# Fitting a minibinder to a Treponema pallidum prolyl isomerase

A protein surface that mixes hydrophobic and charged groups poses a chemical problem: a partner must cover the nonpolar patches without stranding polar groups away from water. Such a site, on a probable peptidyl-prolyl cis-trans isomerase from Treponema pallidum, was the target for a 93-residue minibinder. All structures, and the effects of every replacement, were computed rather than measured.

Target sequence: MNTQVWRVCVGVMLFCFVGRIGCAEEKMVREEGLAVADGIYAVMETNRGTIVLSLFFEKAPLTVCNFVGLAEGTLAVCKGRPFYQGLTFHRVIKDFMIQGGDPQGNGTGGPGYQFPDECDPALRHDSPGVLSMANAGPGTNGSQFFITHVATPWLDGKHTVFGKVVEGMEVVHAIIAGDTIRSLKIVRRGAAAKRFVCDQAQFDQLRKRVSAASK

Starting binder: MEKFKIVAELESEADSPKKLPSSLNKPMTLEEIEKELNKNKIRAAILRSEDGNAFFFVPYDPESSDGSFSIAKLSFSPDEEEAKKLVVEMANI

Structure prediction before any mutation:
Amino acid sequence: MNTQVWRVCVGVMLFCFVGRIGCAEEKMVREEGLAVADGIYAVMETNRGTIVLSLFFEKAPLTVCNFVGLAEGTLAVCKGRPFYQGLTFHRVIKDFMIQGGDPQGNGTGGPGYQFPDECDPALRHDSPGVLSMANAGPGTNGSQFFITHVATPWLDGKHTVFGKVVEGMEVVHAIIAGDTIRSLKIVRRGAAAKRFVCDQAQFDQLRKRVSAASK
Amino acid sequence: MEKFKIVAELESEADSPKKLPSSLNKPMTLEEIEKELNKNKIRAAILRSEDGNAFFFVPYDPESSDGSFSIAKLSFSPDEEEAKKLVVEMANI
Repeated sequence: MNTQVWRVCVGVMLFCFVGRIGCAEEKMVREEGLAVADGIYAVMETNRGTIVLSLFFEKAPLTVCNFVGLAEGTLAVCKGRPFYQGLTFHRVIKDFMIQGGDPQGNGTGGPGYQFPDECDPALRHDSPGVLSMANAGPGTNGSQFFITHVATPWLDGKHTVFGKVVEGMEVVHAIIAGDTIRSLKIVRRGAAAKRFVCDQAQFDQLRKRVSAASK
Repeated sequence: MEKFKIVAELESEADSPKKLPSSLNKPMTLEEIEKELNKNKIRAAILRSEDGNAFFFVPYDPESSDGSFSIAKLSFSPDEEEAKKLVVEMANI
């Protein structure tokens, strides 16, 4: 009889707690934190349902600053309006990915600027639900992004991974071309997340830092 | 030794699928396929298993220092025209 309930860790009684008030704090945290631990999250409401993305602001700060700044309308090009609201998933390929964030809706558009790649070796296209930047070659990141249906490891080092689906993978699979982003709201949990400012000044500072590191 | 037929290719510098020569209308081992992709500077291919029941996307980076070779199984069976579209679509984002 093997029980998965009983685990003994080195010198510490770390058991999977079942049915106790003291254990309820860990279970309640999972239930209350069903969507989130500390971090920056994007809550994307689509016409197919909700997708929740965890954003890797520590390893891809420039790319996350761009995405959050566009979503919140805090970058100059947004003129105070949420950039992604009302945009489509213009390109959807079964067993591959969904792609959106183009204000032109045809793959040719962007926010009117480009910025350098931020590929971290620890952030790979190794699973479904990877959030990554579309581009037209090195250093051509704008506003277009994709979310994977499956692992796409051939994109590693060529596309900046900056987040992952934490809820709504079934919505990702249900998206078809022409489906829309109704809203994209940013949720910050924890001190580090709340200190990560995504305005034009921060974007410009991060852009300079990443550009200098590329040399 | 498991064999596959190449059913679509994309050249390293191309934006449209390569016209397949009749010499590739044969089952090949993965080793033979890698040699083909390298020789002809192919950056992506679609393969069909010899029994016809499975299809694979093969990204290839001729500029990779480790010469890595991986395949990704498709959950559906593209026809010839679909395979030509897919090899381009899956190689670009």

In the starting model, the binder's last residue, I93, lay among target F96, M97, A134, F146, L155 and H159. Binder E89 and N92 met target R91, while binder M90 touched target F96 and W154. Binder F57 and P59 also rested against W154, and the loop carrying binder S75 and F76 met target K94 and D95.

Each variant was built on, and compared with, the best design so far, called the reference. All replacements were in the binder.

## The C-terminal tail

The first variant combined L86W, E89D and I93S. In the second helix, L86 had grazed target I93, and E89 had contacted target R91 and I93. The binder's own I93 had supplemented its nonpolar contacts with a backbone hydrogen bond to target N135. Under these replacements, predicted affinity went down, and the starting design remained the reference. The variant could not be placed reliably. Losing the hydrophobic terminal side chain was a plausible cause, though not an isolated one.

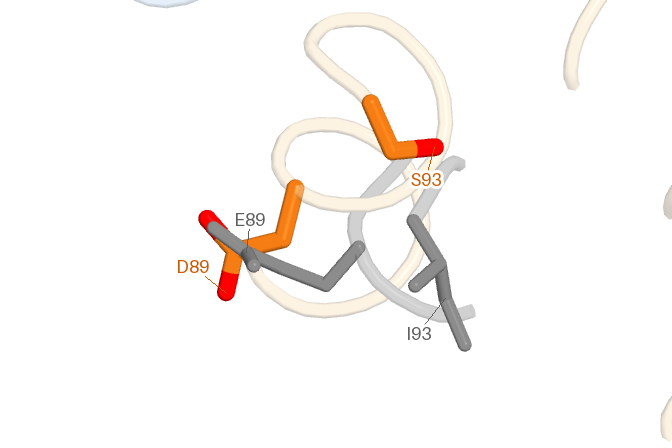
I93S and E89D, with the old binder overlaid on the new pose, old side chains gray and new ones orange; target residues, blue in other close-ups, are too distant to draw. Only one of the repeated predictions is pictured each time, with dashes for its possible hydrogen bonds; a bond that most other predictions lack is treated as absent in the text.

Next came S75V, N92D and I93H. S75 had hydrogen-bonded to target D95, N92 to target R91, and I93 had occupied the hydrophobic cluster. Weaker binding was computed, and the variant was dropped. No dependable pose emerged. Valine lacks serine's hydroxyl and histidine is more polar than isoleucine, so either might have contributed.

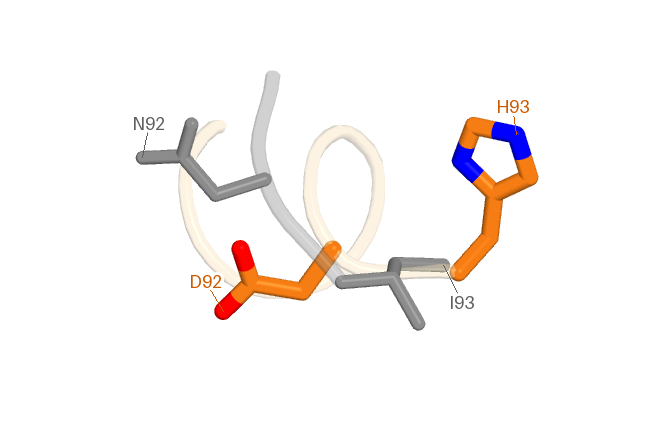
I93H and N92D, with the old binder overlaid on the new pose and no target residue near enough to draw.

## The third strand and second helix

F57Y and P59H altered strand residues that lay against target W154. With this pair, predicted binding came out slightly stronger, and the variant became the reference. The pose shifted, but both new side chains still met W154. Histidine may have suited the indole ring, or the strand, better than proline, although its effect was not separated from that of tyrosine.

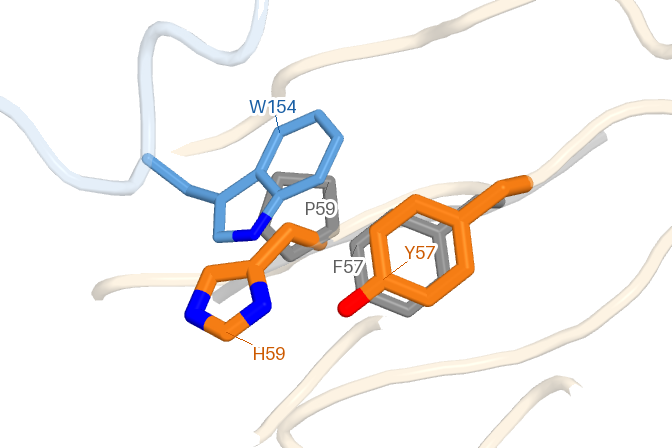
P59H and F57Y with target W154.

L74N was paired with E89Y. L74 had only brushed target D95, whereas E89 touched target I93 and now held target R91 through a salt bridge as well as a backbone hydrogen bond. The modelled association seemed to deteriorate greatly, and neither replacement was kept. The binding geometry became uncertain, perhaps because tyrosine offered arginine no complementary charge.

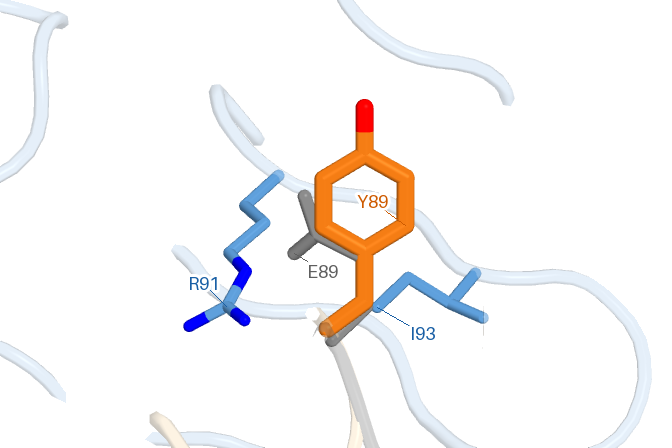
E89Y with target R91 and I93.

## The loops and fourth strand

L20I and P78I changed loop residues that had no persistent contact with the target. Under these replacements, predicted affinity held steady, and the reference stood. Neither isoleucine engaged the target. Binder E31, E34 and F69 gained contacts with target W6, to no evident benefit.

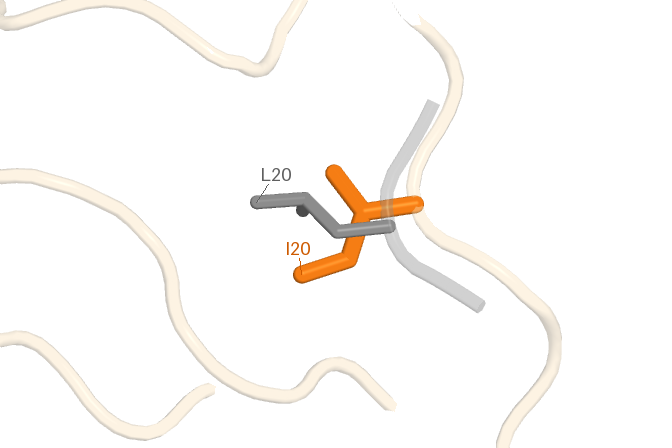
L20I, with no target residue near enough to draw.

L20V, A45G and D66E likewise changed residues without stable target partners. Slightly tighter binding was computed, and all three were carried forward. V20 and G45 stayed out of contact, but E66 formed a salt bridge with target R124, and binder F69 met target W6. Glutamate's extra methylene probably brought the charge within reach, though the gain belonged to the whole set.

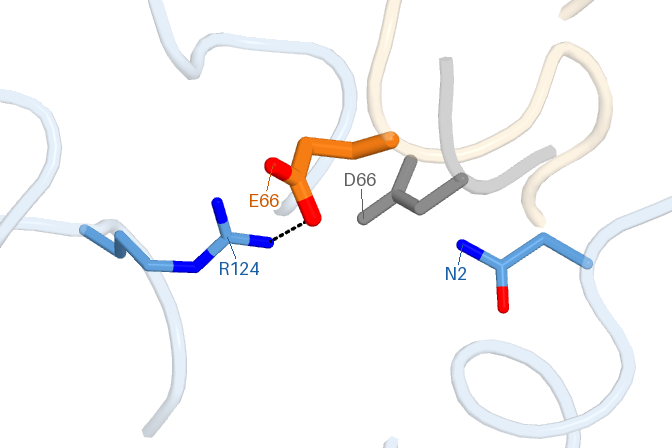
D66E with target N2 and R124, the old binder overlaid on the new pose.

S70M enlarged a fourth-strand residue that touched target W154. Predicted binding came out weaker than for the reference, so serine stayed. Methionine reached target P153 as well as W154, but the pose shifted, contacts with target W6 and C9 disappeared, and binder E66 approached the like-charged target D156. The longer side chain may have been hard to accommodate.

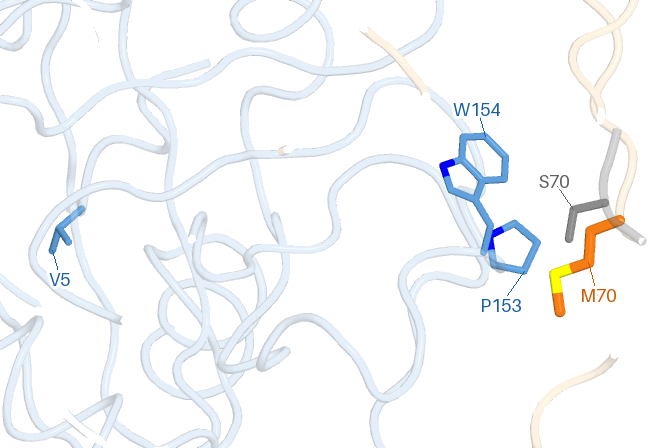
S70M with target V5, P153 and W154.

F76Y added a hydroxyl to a loop residue that, in the reference, leaned on target K94. With this replacement, the modelled association seemed to improve, giving a new reference. Y76 touched both K94 and D95 of the target. Tyrosine plausibly suited this charged loop by keeping a ring against lysine's aliphatic stem while presenting a more polar edge.

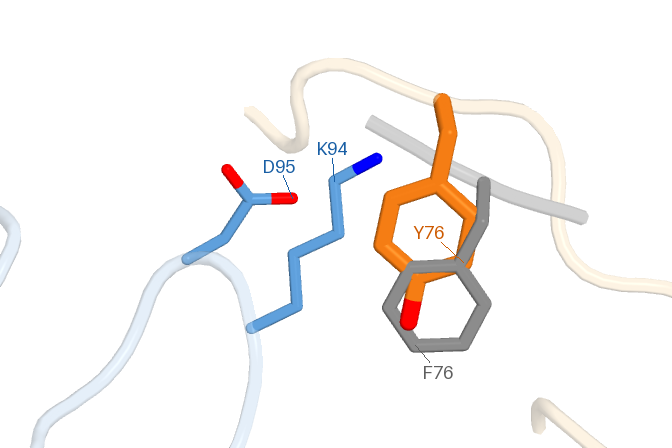
F76Y with target K94 and D95.

S65E and S70T replaced a loop serine with no lasting contact and the serine beside target W154. Predicted affinity was essentially unchanged, and the pair was not adopted. E65 found no partner, T70 touched target P153 instead of W154, and binder E66 neared target D156. Threonine's modest size may explain why it appeared tolerable.

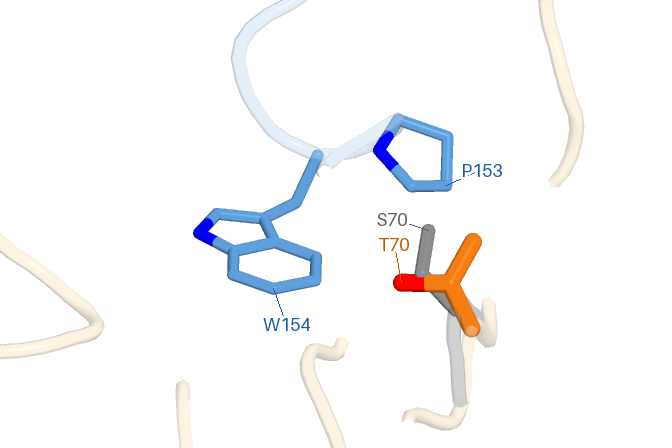
S70T with target P153 and W154.

## Around target D95, F96 and W154

M90R changed a helix residue that lay against target F96 and W154 and made a backbone hydrogen bond to the latter. Much weaker binding was computed, and methionine was retained. The complex had no trustworthy arrangement. A likely reason was the cost of drawing a charged group out of water into a nonpolar contact.

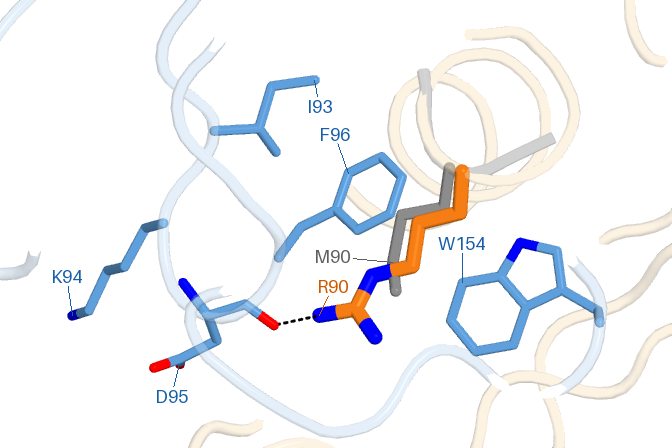
M90R with target I93, K94, D95, F96 and W154.

V7L, K73A and S75T came together. Only S75 had engaged the target steadily, through hydrogen bonding to D95. Predicted binding came out weaker, and the variant was set aside. L7 made no contact, A73 skimmed target W154, and T75 lost D95. In the shifted pose, binder Y57 and H59 left W154 while other contacts formed near the target's N-terminus. Threonine's branching might have disturbed the loop, but the other replacements could also have mattered.

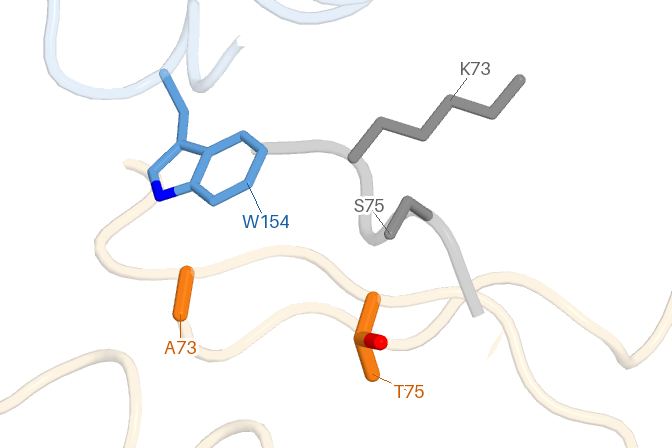
S75T and K73A with target W154, the old binder overlaid on the new pose.

S70M was then tried on the reference containing Y76, where serine still touched target W154. The modelled association seemed to deteriorate, and the replacement was rejected. Methionine again reached target P153 and W154, but binder Y76 lost target K94 and D95, and binder I93 lost target L155. In both backgrounds, extra local contact apparently came at the expense of fit elsewhere.

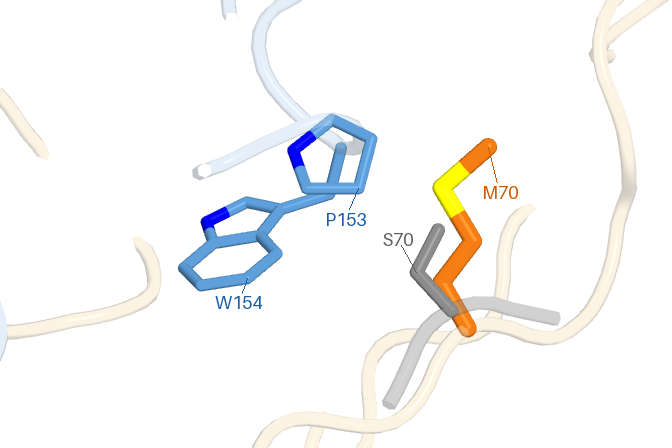
S70M with target P153 and W154.

The next variant carried H59R, Y76G and M90L. H59 had touched target W154, Y76 target K94 and D95, and M90 target F96 and W154. Under these replacements, predicted affinity fell sharply, and none was kept. No reliable pose was available to apportion the loss. Removing rings and exchanging flexible methionine for branched leucine could have weakened several contacts at once.

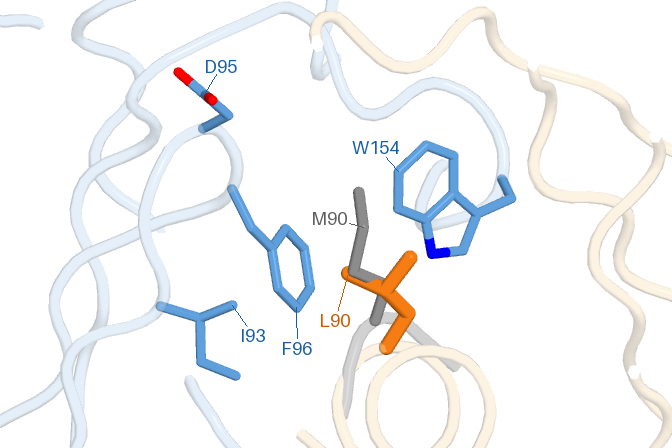
M90L with target I93, D95, F96 and W154.

## The binder's sheet and outlying loops

L30I, Y57L and F69V were combined. Y57 had rested on target W154, while L30 and F69 had no consistent contact in this reference. Weaker binding was computed, and the reference stayed. L57 still met W154, but the pose moved: binder D61 traded a salt bridge with target K158 for one with R124, and binder R43 approached the like-charged K158. Binder A72 also lost W154, and binder I93 lost target H159. An aromatic ring at position 57 may have seated the sheet better.

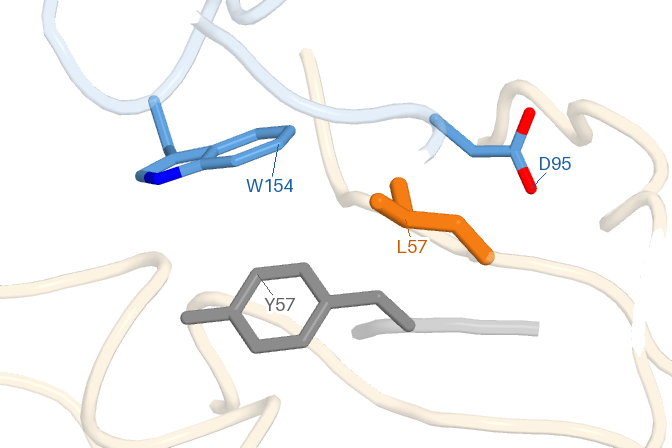
Y57L with target D95 and W154.

Y57L was next joined by H59R and S75D. The old rings had contacted target W154, and the serine had hydrogen-bonded to target D95. Predicted binding came out far weaker than for the reference, and the variant was discarded. Its placement was unresolved. Repulsion between the new aspartate and D95 could have compounded the loss of the rings.

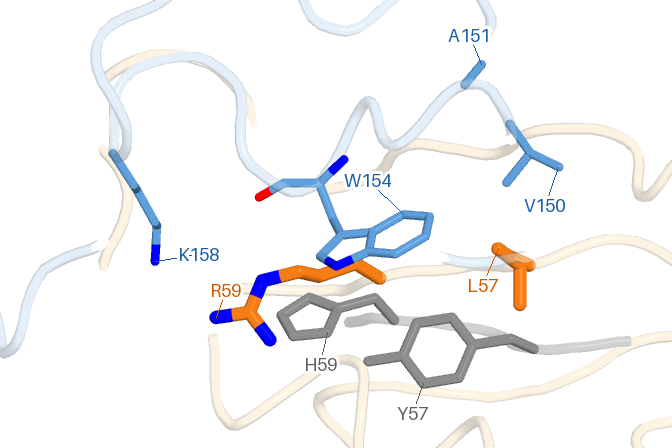
H59R and Y57L with target V150, A151, W154 and K158.

Y57F, F69L and A72V followed. Y57 and A72 had both touched target W154, whereas F69 had no regular partner. With these replacements, the modelled association seemed to improve greatly, and the variant became the reference. F57 kept W154, L69 stayed out of contact, and V72 reached target V150 as well as W154. Valine may have filled space that alanine left open, though no variant isolated it. The gain came even as binder D61 lost its salt bridge to target K158, Y76 its contact with target D95, and M90 its packing against W154.

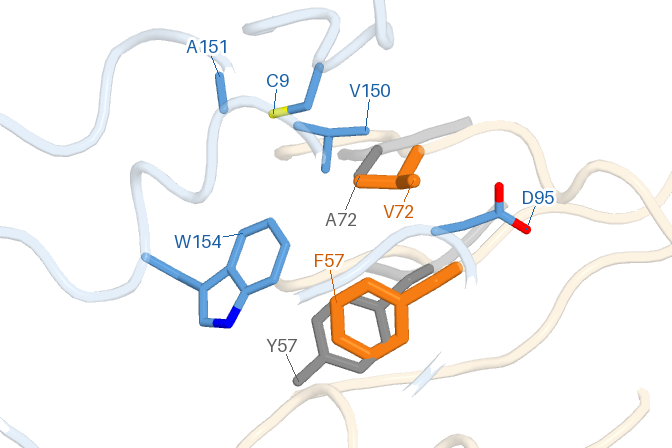
A72V and Y57F with target C9, D95, V150, A151 and W154.

E13G removed a loop side chain that had no sustained contact with the target. Predicted affinity held steady, and the reference was unchanged. Glycine made no contact either, consistent with a position outside the interface.

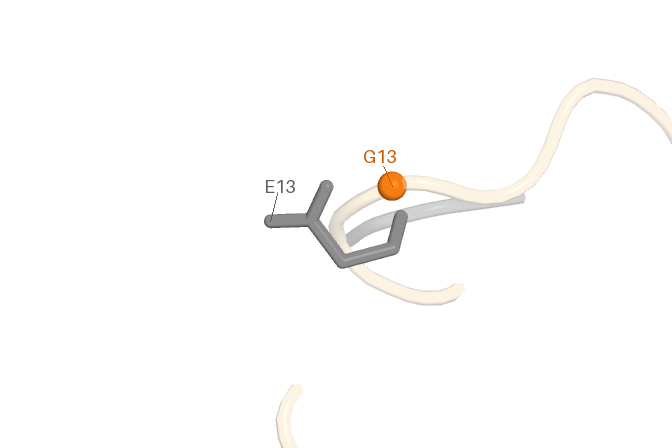
E13G, with no target residue near enough to draw.

D15N, I71V and K73A altered residues of which only K73 had touched the target, glancing against D95. Far weaker binding was computed, and the variant was not kept. N15 remained unengaged, but the pose shifted: V71 lay against target W6 and paired with its backbone, and A73 grazed target N2 and Q4. Binder S70 lost target W154, V72 lost target V150, and S75 lost its backbone hydrogen bond to target D95. The new contacts were apparently poor substitutes, though they did not explain why the binder moved.

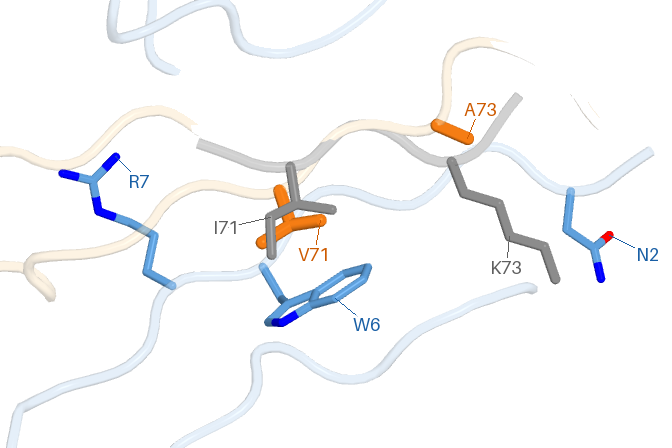
I71V and K73A with target N2, W6 and R7.

## The assembled interface

The best design was the variant that introduced Y57F, F69L and A72V. It differed from the start by L20V, A45G, P59H, D66E, F69L, A72V and F76Y, position 57 having returned to phenylalanine. Its interface was modelled with confidence, and its predicted binding was far stronger than that of the start.

Final binder: MEKFKIVAELESEADSPKKVPSSLNKPMTLEEIEKELNKNKIRAGILRSEDGNAFFFVHYDPESSEGSLSIVKLSYSPDEEEAKKLVVEMANI

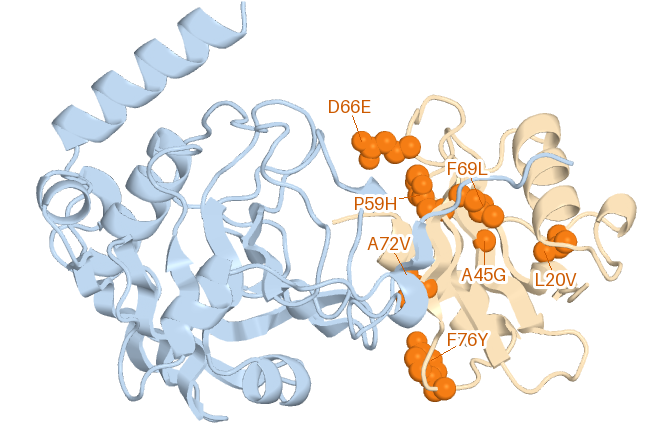
The final complex, with the target pale blue, the binder pale orange and side chains that differ from the start as orange spheres.

The predictions favored a binder that surrounded target W154 with rings at positions 57 and 59, a small side chain at 70, and a compact hydrophobic one at 72 that also reached target V150. They favored keeping nonpolar M90 against target F96 and the terminal isoleucine in the neighboring hydrophobic cluster. Around this core, the preferred binder offered polar complements: S75 for target D95, Y76 beside target K94, E89 and N92 for target R91, and E66 for target R124.

Single replacements supported tyrosine at binder position 76 and argued against methionine at 70 and arginine at 90. Less certainly, because the changes came in groups, the predictions discouraged polar residues at 93, tyrosine at 89, leucine at 57, arginine at 59, and branched or acidic residues at 75. They also disfavored extra contacts with the target's N-terminal segment when these came at the cost of the hold on W154 and D95.